Side-chain preferences of a nanobody modelled against a DUF493 protein

The target is a small DUF493 domain-containing protein from Flavobacteriaceae. Its binding site spans a helical surface, several strands and nearby loops, including the C-terminal tail.

The target sequence is: MLLFCLEMDKKTEEFYIRLKEELSTTSVWPSEYLYKFIVPTSPKKIEEVENAFDNIGAVIQTKQSKNAKYTSVSINVMMESPEHVIEKYIEVSSIEGIISL

The binder is a 126-residue nanobody (VHH) that starts as: EVQLVESGGGVVQPGGSLRLSCAASGFTFEFNAMHWVRQAPGKGPEWVSSIFPIGAPTLYADSVKGRFTISRDNSKNTLYLQMNSLRPEDTALYYCARTNKDDDDVDALLGYSDYSSQGTLVTVSS

Modelled complex:
Amino acid sequence: MLLFCLEMDKKTEEFYIRLKEELSTTSVWPSEYLYKFIVPTSPKKIEEVENAFDNIGAVIQTKQSKNAKYTSVSINVMMESPEHVIEKYIEVSSIEGIISL
Amino acid sequence: EVQLVESGGGVVQPGGSLRLSCAASGFTFEFNAMHWVRQAPGKGPEWVSSIFPIGAPTLYADSVKGRFTISRDNSKNTLYLQMNSLRPEDTALYYCARTNKDDDDVDALLGYSDYSSQGTLVTVSS
Repeated sequence: MLLFCLEMDKKTEEFYIRLKEELSTTSVWPSEYLYKFIVPTSPKKIEEVENAFDNIGAVIQTKQSKNAKYTSVSINVMMESPEHVIEKYIEVSSIEGIISL
Repeated sequence: EVQLVESGGGVVQPGGSLRLSCAASGFTFEFNAMHWVRQAPGKGPEWVSSIFPIGAPTLYADSVKGRFTISRDNSKNTLYLQMNSLRPEDTALYYCARTNKDDDDVDALLGYSDYSSQGTLVTVSS
């Protein structure tokens, strides 16, 4: 169950429930997790993604697409639980144009 | 073993429609970004469209916007491409792909994967 103040549509909530179940059954926690986000290239949007992972020991790399229109933000971080993984997906989901992989 | 099997190609007249399917197995389909890529005779691969797992956003190449629609049915592990208003320049071998999340090439993350498939041939001719 997701315990968040933000309103989400039911389809998105159900997706996160299934993702939590998948992570719980396929990995042992705590575990290193790889996030890969793509945003339209913007220093502000890149900083917003990076700030969501401040002070948790994350290793962050950014790369631009060939035409520089998109930037990937790759994050390796030790996550305590599937719930923590999902909390971060939700935290960055408000960034306009973000693609979460 | 990861498998992607395309179907639905054929010969159609200009202005016609086709619906391509990609049956997936060997991985958790709904949690993976999926793409359509095409290769016309004598040309390199061209990204067509992508659908992403979280929030389900879609992206399209400018050449197909408004004519093609990517979709997925997670209960059937199947990716679709509805192609309307087909043109001779849409003639190509079409194949689906999933994203290799470990790839650090941003353009590959948006359109290519670490897995290739046989494809399905679409021929648009009068």

Residues are numbered sequentially along each chain, without an antibody numbering scheme. All complexes are computed models, and the binding outcomes drawn from them are predictions rather than measurements. Each variant is made from and compared with the parent sequence, the best design up to that point, which changes only where stated.

The first variant, G55N, replaces a binder glycine that has no stable contact with the target. It is predicted to render the binder neither more nor less potent at binding. The asparagine forms a hydrogen bond with target Y16, but neighbouring binder I54 loses contact with target Y89 and S100, so gains and losses may cancel.

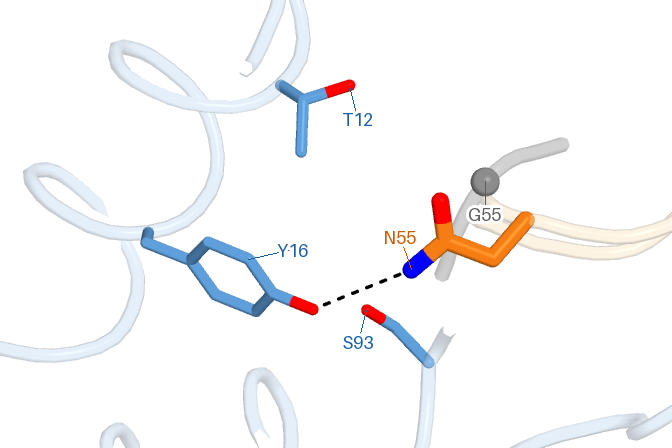
G55N is shown with the old side chain in gray, the new one in orange and target T12, Y16 and S93 in blue. Dashes in these pictures mark polar contacts in a single prediction; the text counts only contacts that most of the models share.

D103S alters a residue whose backbone hydrogen-bonds to target K36. With this substitution, the modelled association seems to hold. Serine keeps the same backbone bond, which suggests that the carboxylate is dispensable here.

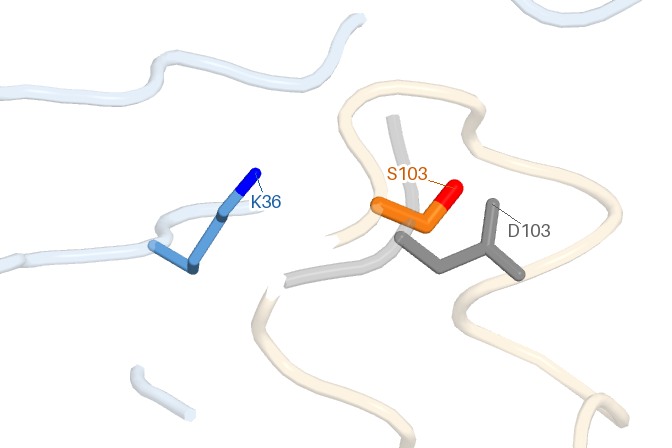
D103S is shown beside target K36.

Binder D102 only grazes target L34. If D102Q is made, predicted binding stays put. Glutamine brushes target L34 and K36, and binder D104 gains a salt bridge to that lysine without evident benefit.

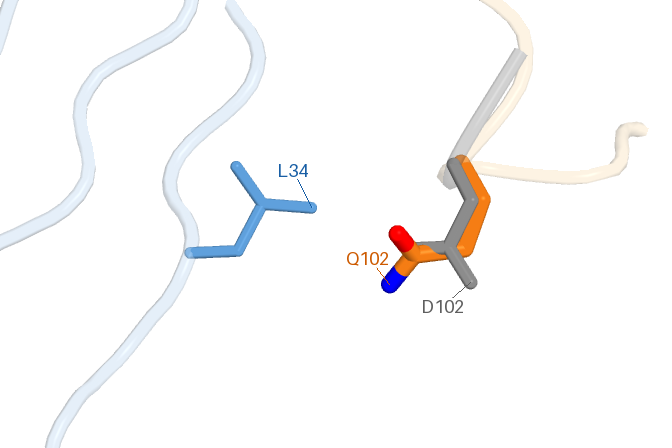
D102Q is shown beside target L34.

G55N/K101R/D103S joins two earlier substitutions to a change at binder K101, which lies against target L34, Y35, K36 and L101 and hydrogen-bonds to the backbones of L34 and L101. The combination renders the binder more potent in the prediction and becomes the parent sequence. Arginine keeps both bonds and adds one from its own backbone to target K36, while binder N55 bonds to target T12. Binder D104 trades its salt bridge with target K63 for one with K36 and gains hydrogen bonds to target S72 and S74. This reorganized polar network plausibly explains the gain, although K101R is not tested alone and cannot take sole credit.

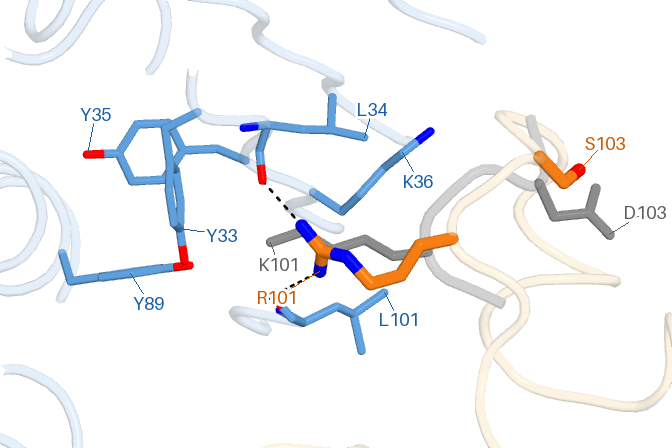
K101R and D103S are shown with target residues including L34, Y35, K36 and L101.

L109D replaces a leucine that rests on target I38 and L101. With it, the computed association seems to deteriorate. Aspartate merely skims target S72, and the bridge from binder D104 to target K36 disappears. A charged group is probably a poor cover for two aliphatic side chains.

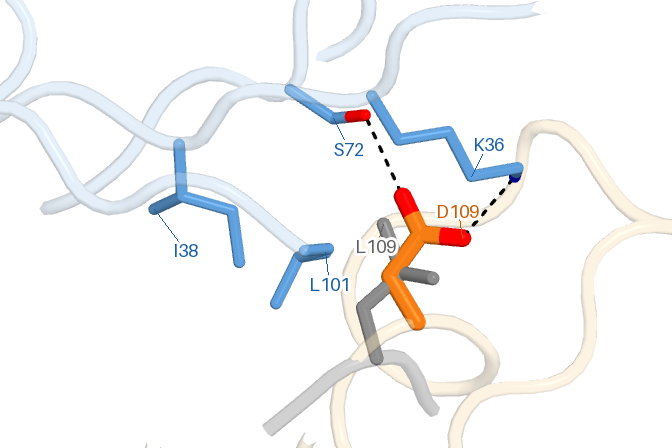
L109D is shown with target K36, I38, S72 and L101.

Binder F52 sits against I99 and L101 of the target's tail. If F52M is made, predicted binding goes down. Methionine reaches both residues, but binder N55 loses its bond to target T12. The rigid ring may support this region better than a flexible chain does.

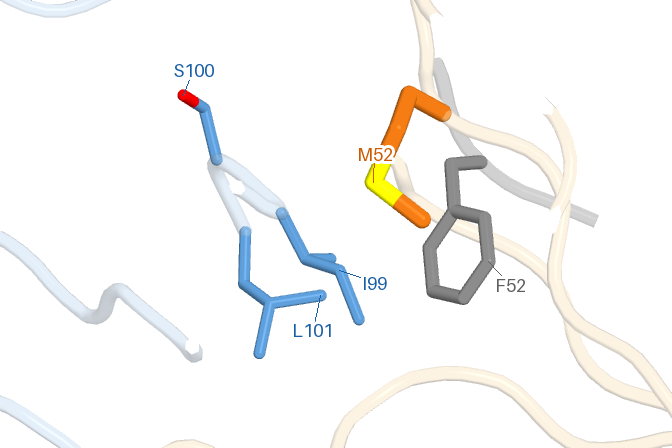
F52M is shown with target I99, S100 and L101.

E30D/F31S/D102T changes the binder glutamate that pairs with target R18, the phenylalanine lying on target F15, R18, L19 and E22, and an aspartate that grazes target K36. The set is predicted to render the binder far less potent. No reliable placement on the target emerges, so new contacts cannot be described. Loss of the ring from the helix is a plausible cause, though the three effects cannot be separated.

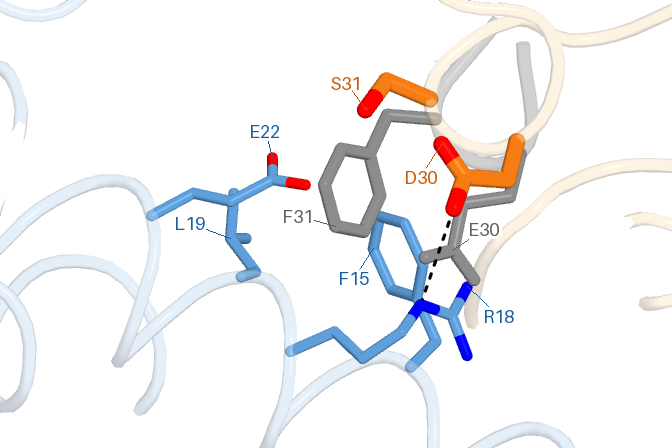
F31S and E30D are shown with target F15, R18, L19 and E22.

F31L changes only the phenylalanine on that helix. With leucine, the modelled association seems to hold. Contacts with target F15, R18, L19 and E22 all persist, suggesting that a suitably shaped hydrophobic side chain need not be aromatic.

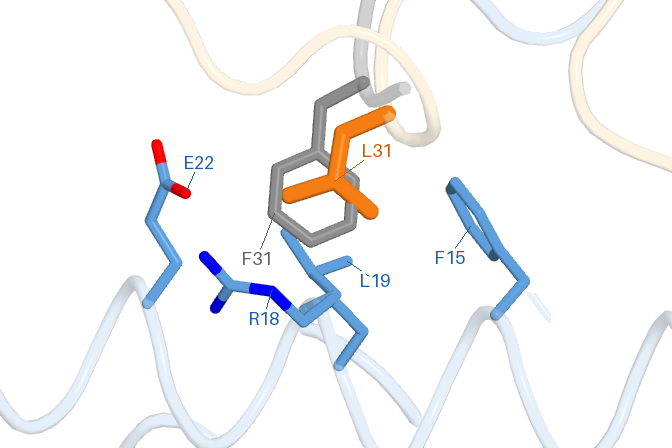
F31L is shown with target F15, R18, L19 and E22.

If the same helix-facing residue is changed by F31P, predicted binding falls sharply. The model cannot place the binder with confidence. Proline has little reach and restricts the backbone, and either property could disrupt this contact.

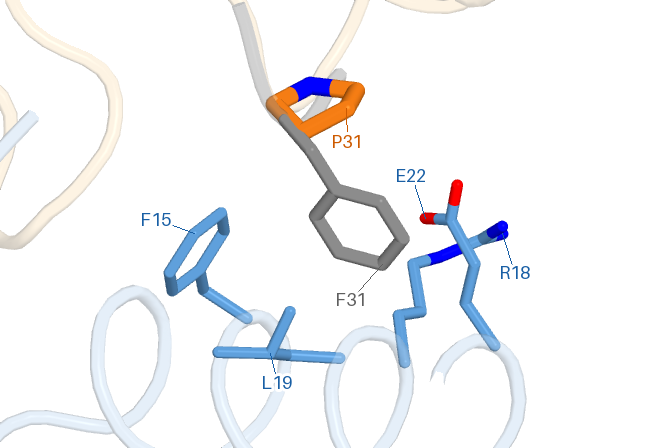
F31P is shown with target F15, R18, L19 and E22.

P53E/R101Q/L110Y replaces a proline touching target F15, the arginine bonded to target L34, K36 and L101, and a leucine touching target I38. Together these render the binder much less potent in the model. Glutamate stays against F15, glutamine retains only the backbone bond to K36, and tyrosine finds no lasting partner. Both the lost hydrogen bonds and a charge beside a nonpolar ring may contribute.

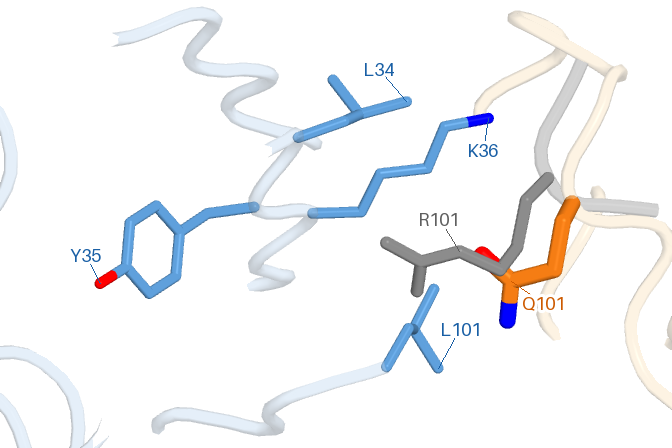
R101Q is shown with target L34, Y35, K36 and L101.

Binder I54 also leans on target F15. With I54S, the predicted association seems to weaken. Serine scarcely reaches the ring, and probably offers too little nonpolar surface to cover it.

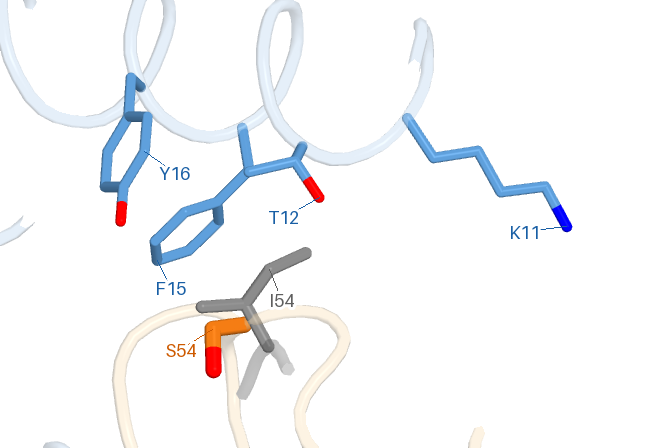
I54S is shown with target K11, T12, F15 and Y16.

F31M returns to the phenylalanine on target F15, R18, L19 and E22. If this substitution is made, computed binding goes down steeply. Methionine loses only E22, which hardly explains so large an effect. Since leucine is tolerated, a branched or ring-shaped side chain may fill the site better than a linear, flexible one.

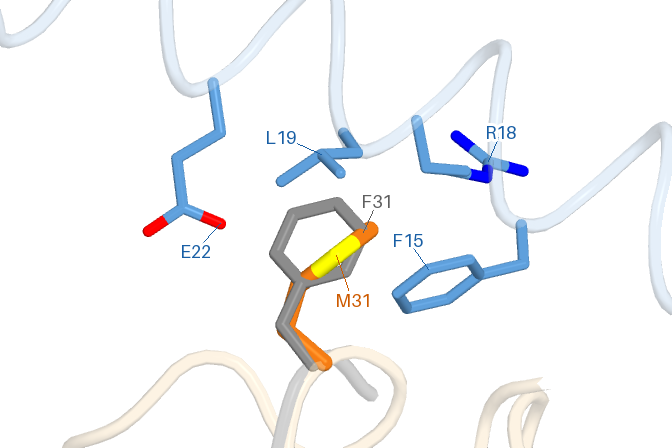
F31M is shown with target F15, R18, L19 and E22.

F52V shortens the side chain that spans target I99 and L101. It is predicted to render the binder less potent. Valine touches only I99, and the bond from binder N55 to target T12 is again lost. Taken with methionine, this suggests that both reach and shape matter.

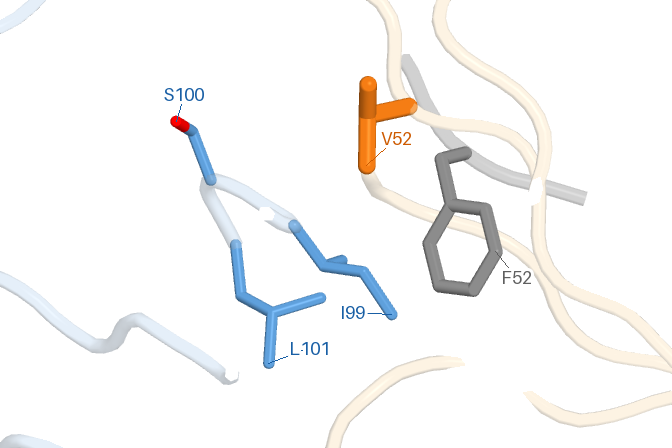
F52V is shown with target I99, S100 and L101.

Binder Y112 makes no persistent contact with the target. With Y112L, the modelled association seems to improve, and the substitution enters the parent sequence. Leucine has no stable target partner either, although binder D104 now lies against target K63. The effect may be indirect, and the contacts do not establish its cause.

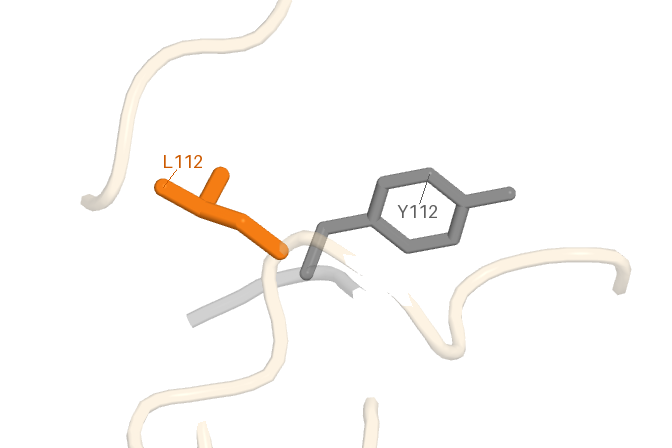
Y112L is shown with no target residue close enough to be drawn.

D105W/V106Y/L109F puts aromatic residues where binder D105 grazes target K63, V106 meets target S65, Y70 and S72, and L109 covers target I38 and L101. If all three are made, predicted binding drops greatly. Tryptophan takes over I38 and L101, tyrosine lies on target Q64 and S65, and phenylalanine shifts to Y70. Binder R101 and D104 lose bonds to target K36, so the added bulk may displace the loop from its polar anchors.

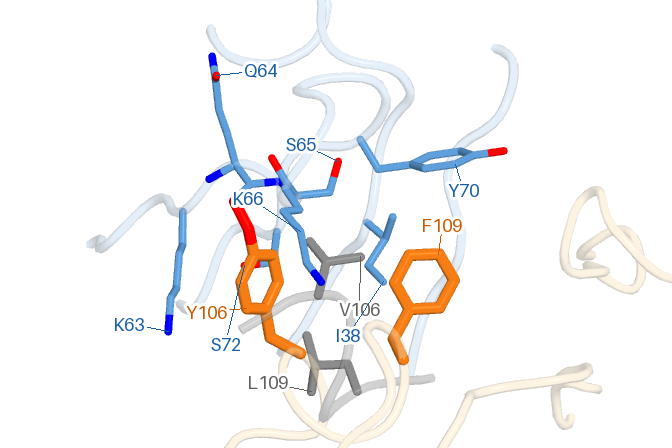
V106Y and L109F are shown with target residues including I38, Q64, S65, Y70 and S72.

A56N replaces an alanine in slight contact with target I98 and I99. It renders the binder more potent in the prediction and is carried into the parent sequence. Asparagine has no consistent target contact, but binder D62 gains a salt bridge to target K69. A shift in the binder's orientation could be responsible.

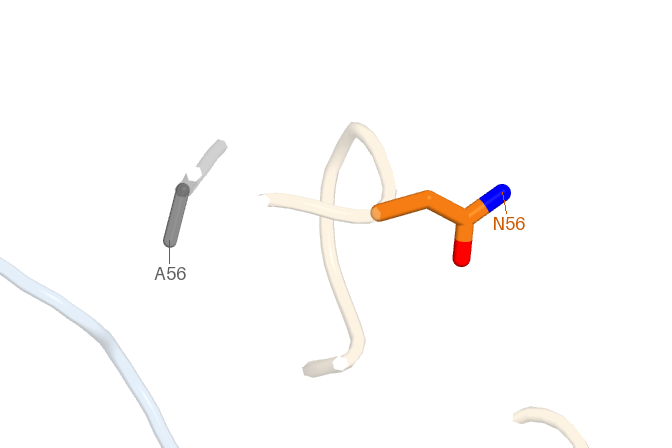
A56N is shown with the old binder laid onto the new pose and no target residue near enough to draw.

D104W/V106S/L109Y changes the aspartate engaging target K36, K63, S72 and S74, the valine on target S65, Y70 and S72, and the leucine on target I38 and L101. With these substitutions, the computed association seems to hold. Tryptophan spreads over target L34, V59, Q61, S74, I75 and N76 and hydrogen-bonds to Q61. Serine just reaches target K63, and tyrosine meets target I38 and S65. The broad tryptophan contact may compensate for the lost polar bonds.

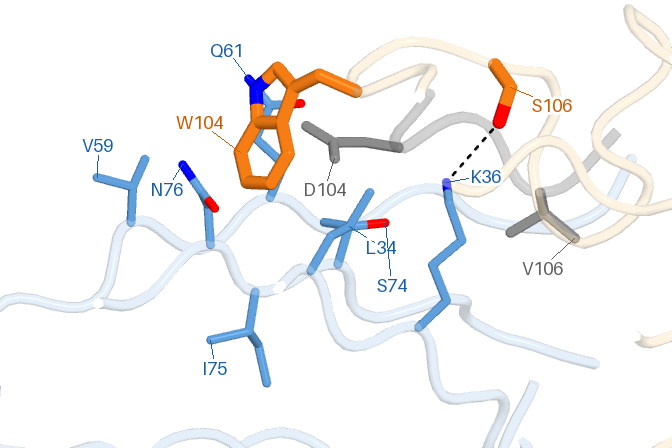
D104W and V106S are shown with target residues including L34, K36, Q61 and S74, with the old binder laid onto the new pose.

E30D/F52Y/V106Y alters the glutamate paired with target R18, the phenylalanine on target I99 and L101, and the valine on target S65, Y70 and S72. If this set is made, predicted binding goes down. Aspartate keeps the salt bridge but no longer lies along R18, binder Y52 adds target I38, and binder Y106 retains only S65. Backbone bonds from binder R101 and D104 are also lost, perhaps through crowding of their loop, but no single substitution can be blamed.

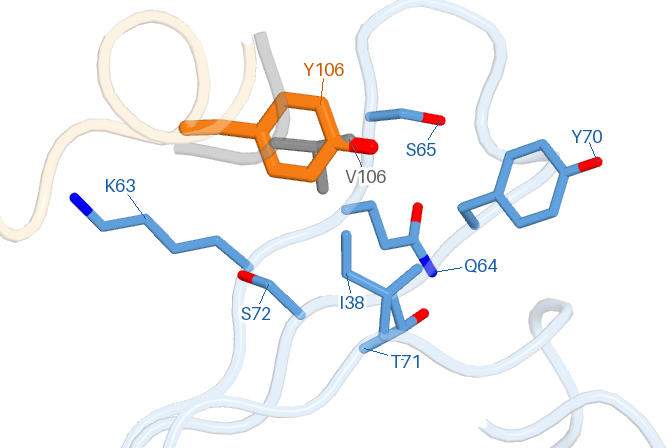
V106Y is shown with target residues including K63, S65, Y70 and S72.

I54P replaces an isoleucine that now contacts target F15, Y16 and Y89. It is predicted to leave the binder neither more nor less potent. Proline rests on target T12 and F15, while the bridge from binder D62 to target K69 is lost. The contrast with serine suggests that nonpolar contact with F15 matters more than the exact side chain.

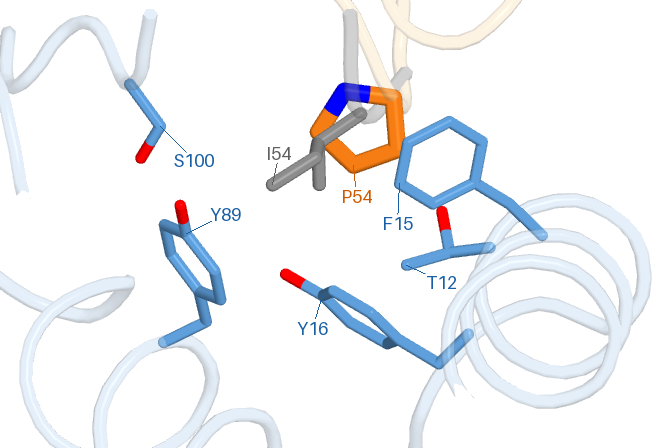
I54P is shown with target T12, F15, Y16, Y89 and S100.

The best design overall carries G55N/A56N/K101R/D103S/Y112L. It is predicted to bind far better than the starting nanobody, and its interface is modelled with confidence.

Its sequence is: EVQLVESGGGVVQPGGSLRLSCAASGFTFEFNAMHWVRQAPGKGPEWVSSIFPINNPTLYADSVKGRFTISRDNSKNTLYLQMNSLRPEDTALYYCARTNRDSDDVDALLGLSDYSSQGTLVTVSS

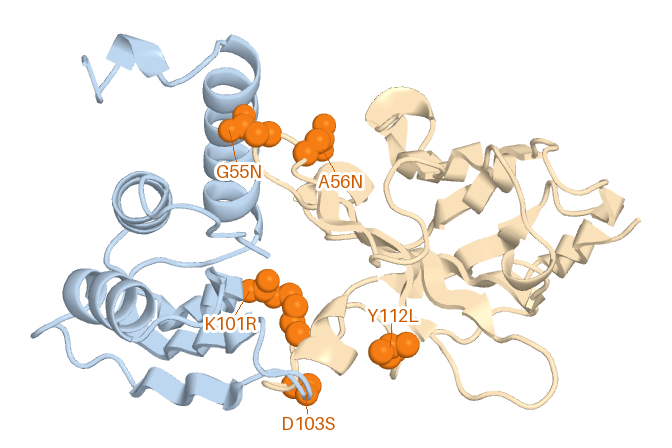
The final complex is shown with the target in pale blue, the binder in pale orange and the side chains that differ from the start as orange spheres.

The predictions favor a binder that covers the target's nonpolar patches with well-fitting side chains. On the helix around target F15 and L19, they favor phenylalanine or leucine at binder position 31 and isoleucine or proline at 54, with binder E30 paired to target R18. Over target I38, I99 and L101, they favor phenylalanine at binder position 52 and leucine at 109. Along the strands, the preferred arrangement has binder R101 bonding to the target backbone, the backbone of position 103 bonding to target K36, D104 engaging target K36, S72 and S74, and a compact valine at 106. Tryptophan at 104 is tolerated in one combination. Asparagine at 56 and leucine at 112 help without stable target contacts of their own.

The predictions disfavor methionine or proline at binder position 31, methionine or valine at 52, serine at 54 and aspartate at 109. They also caution against combinations that remove the arginine at 101 or fill positions 105, 106 and 109 with aromatic rings at once.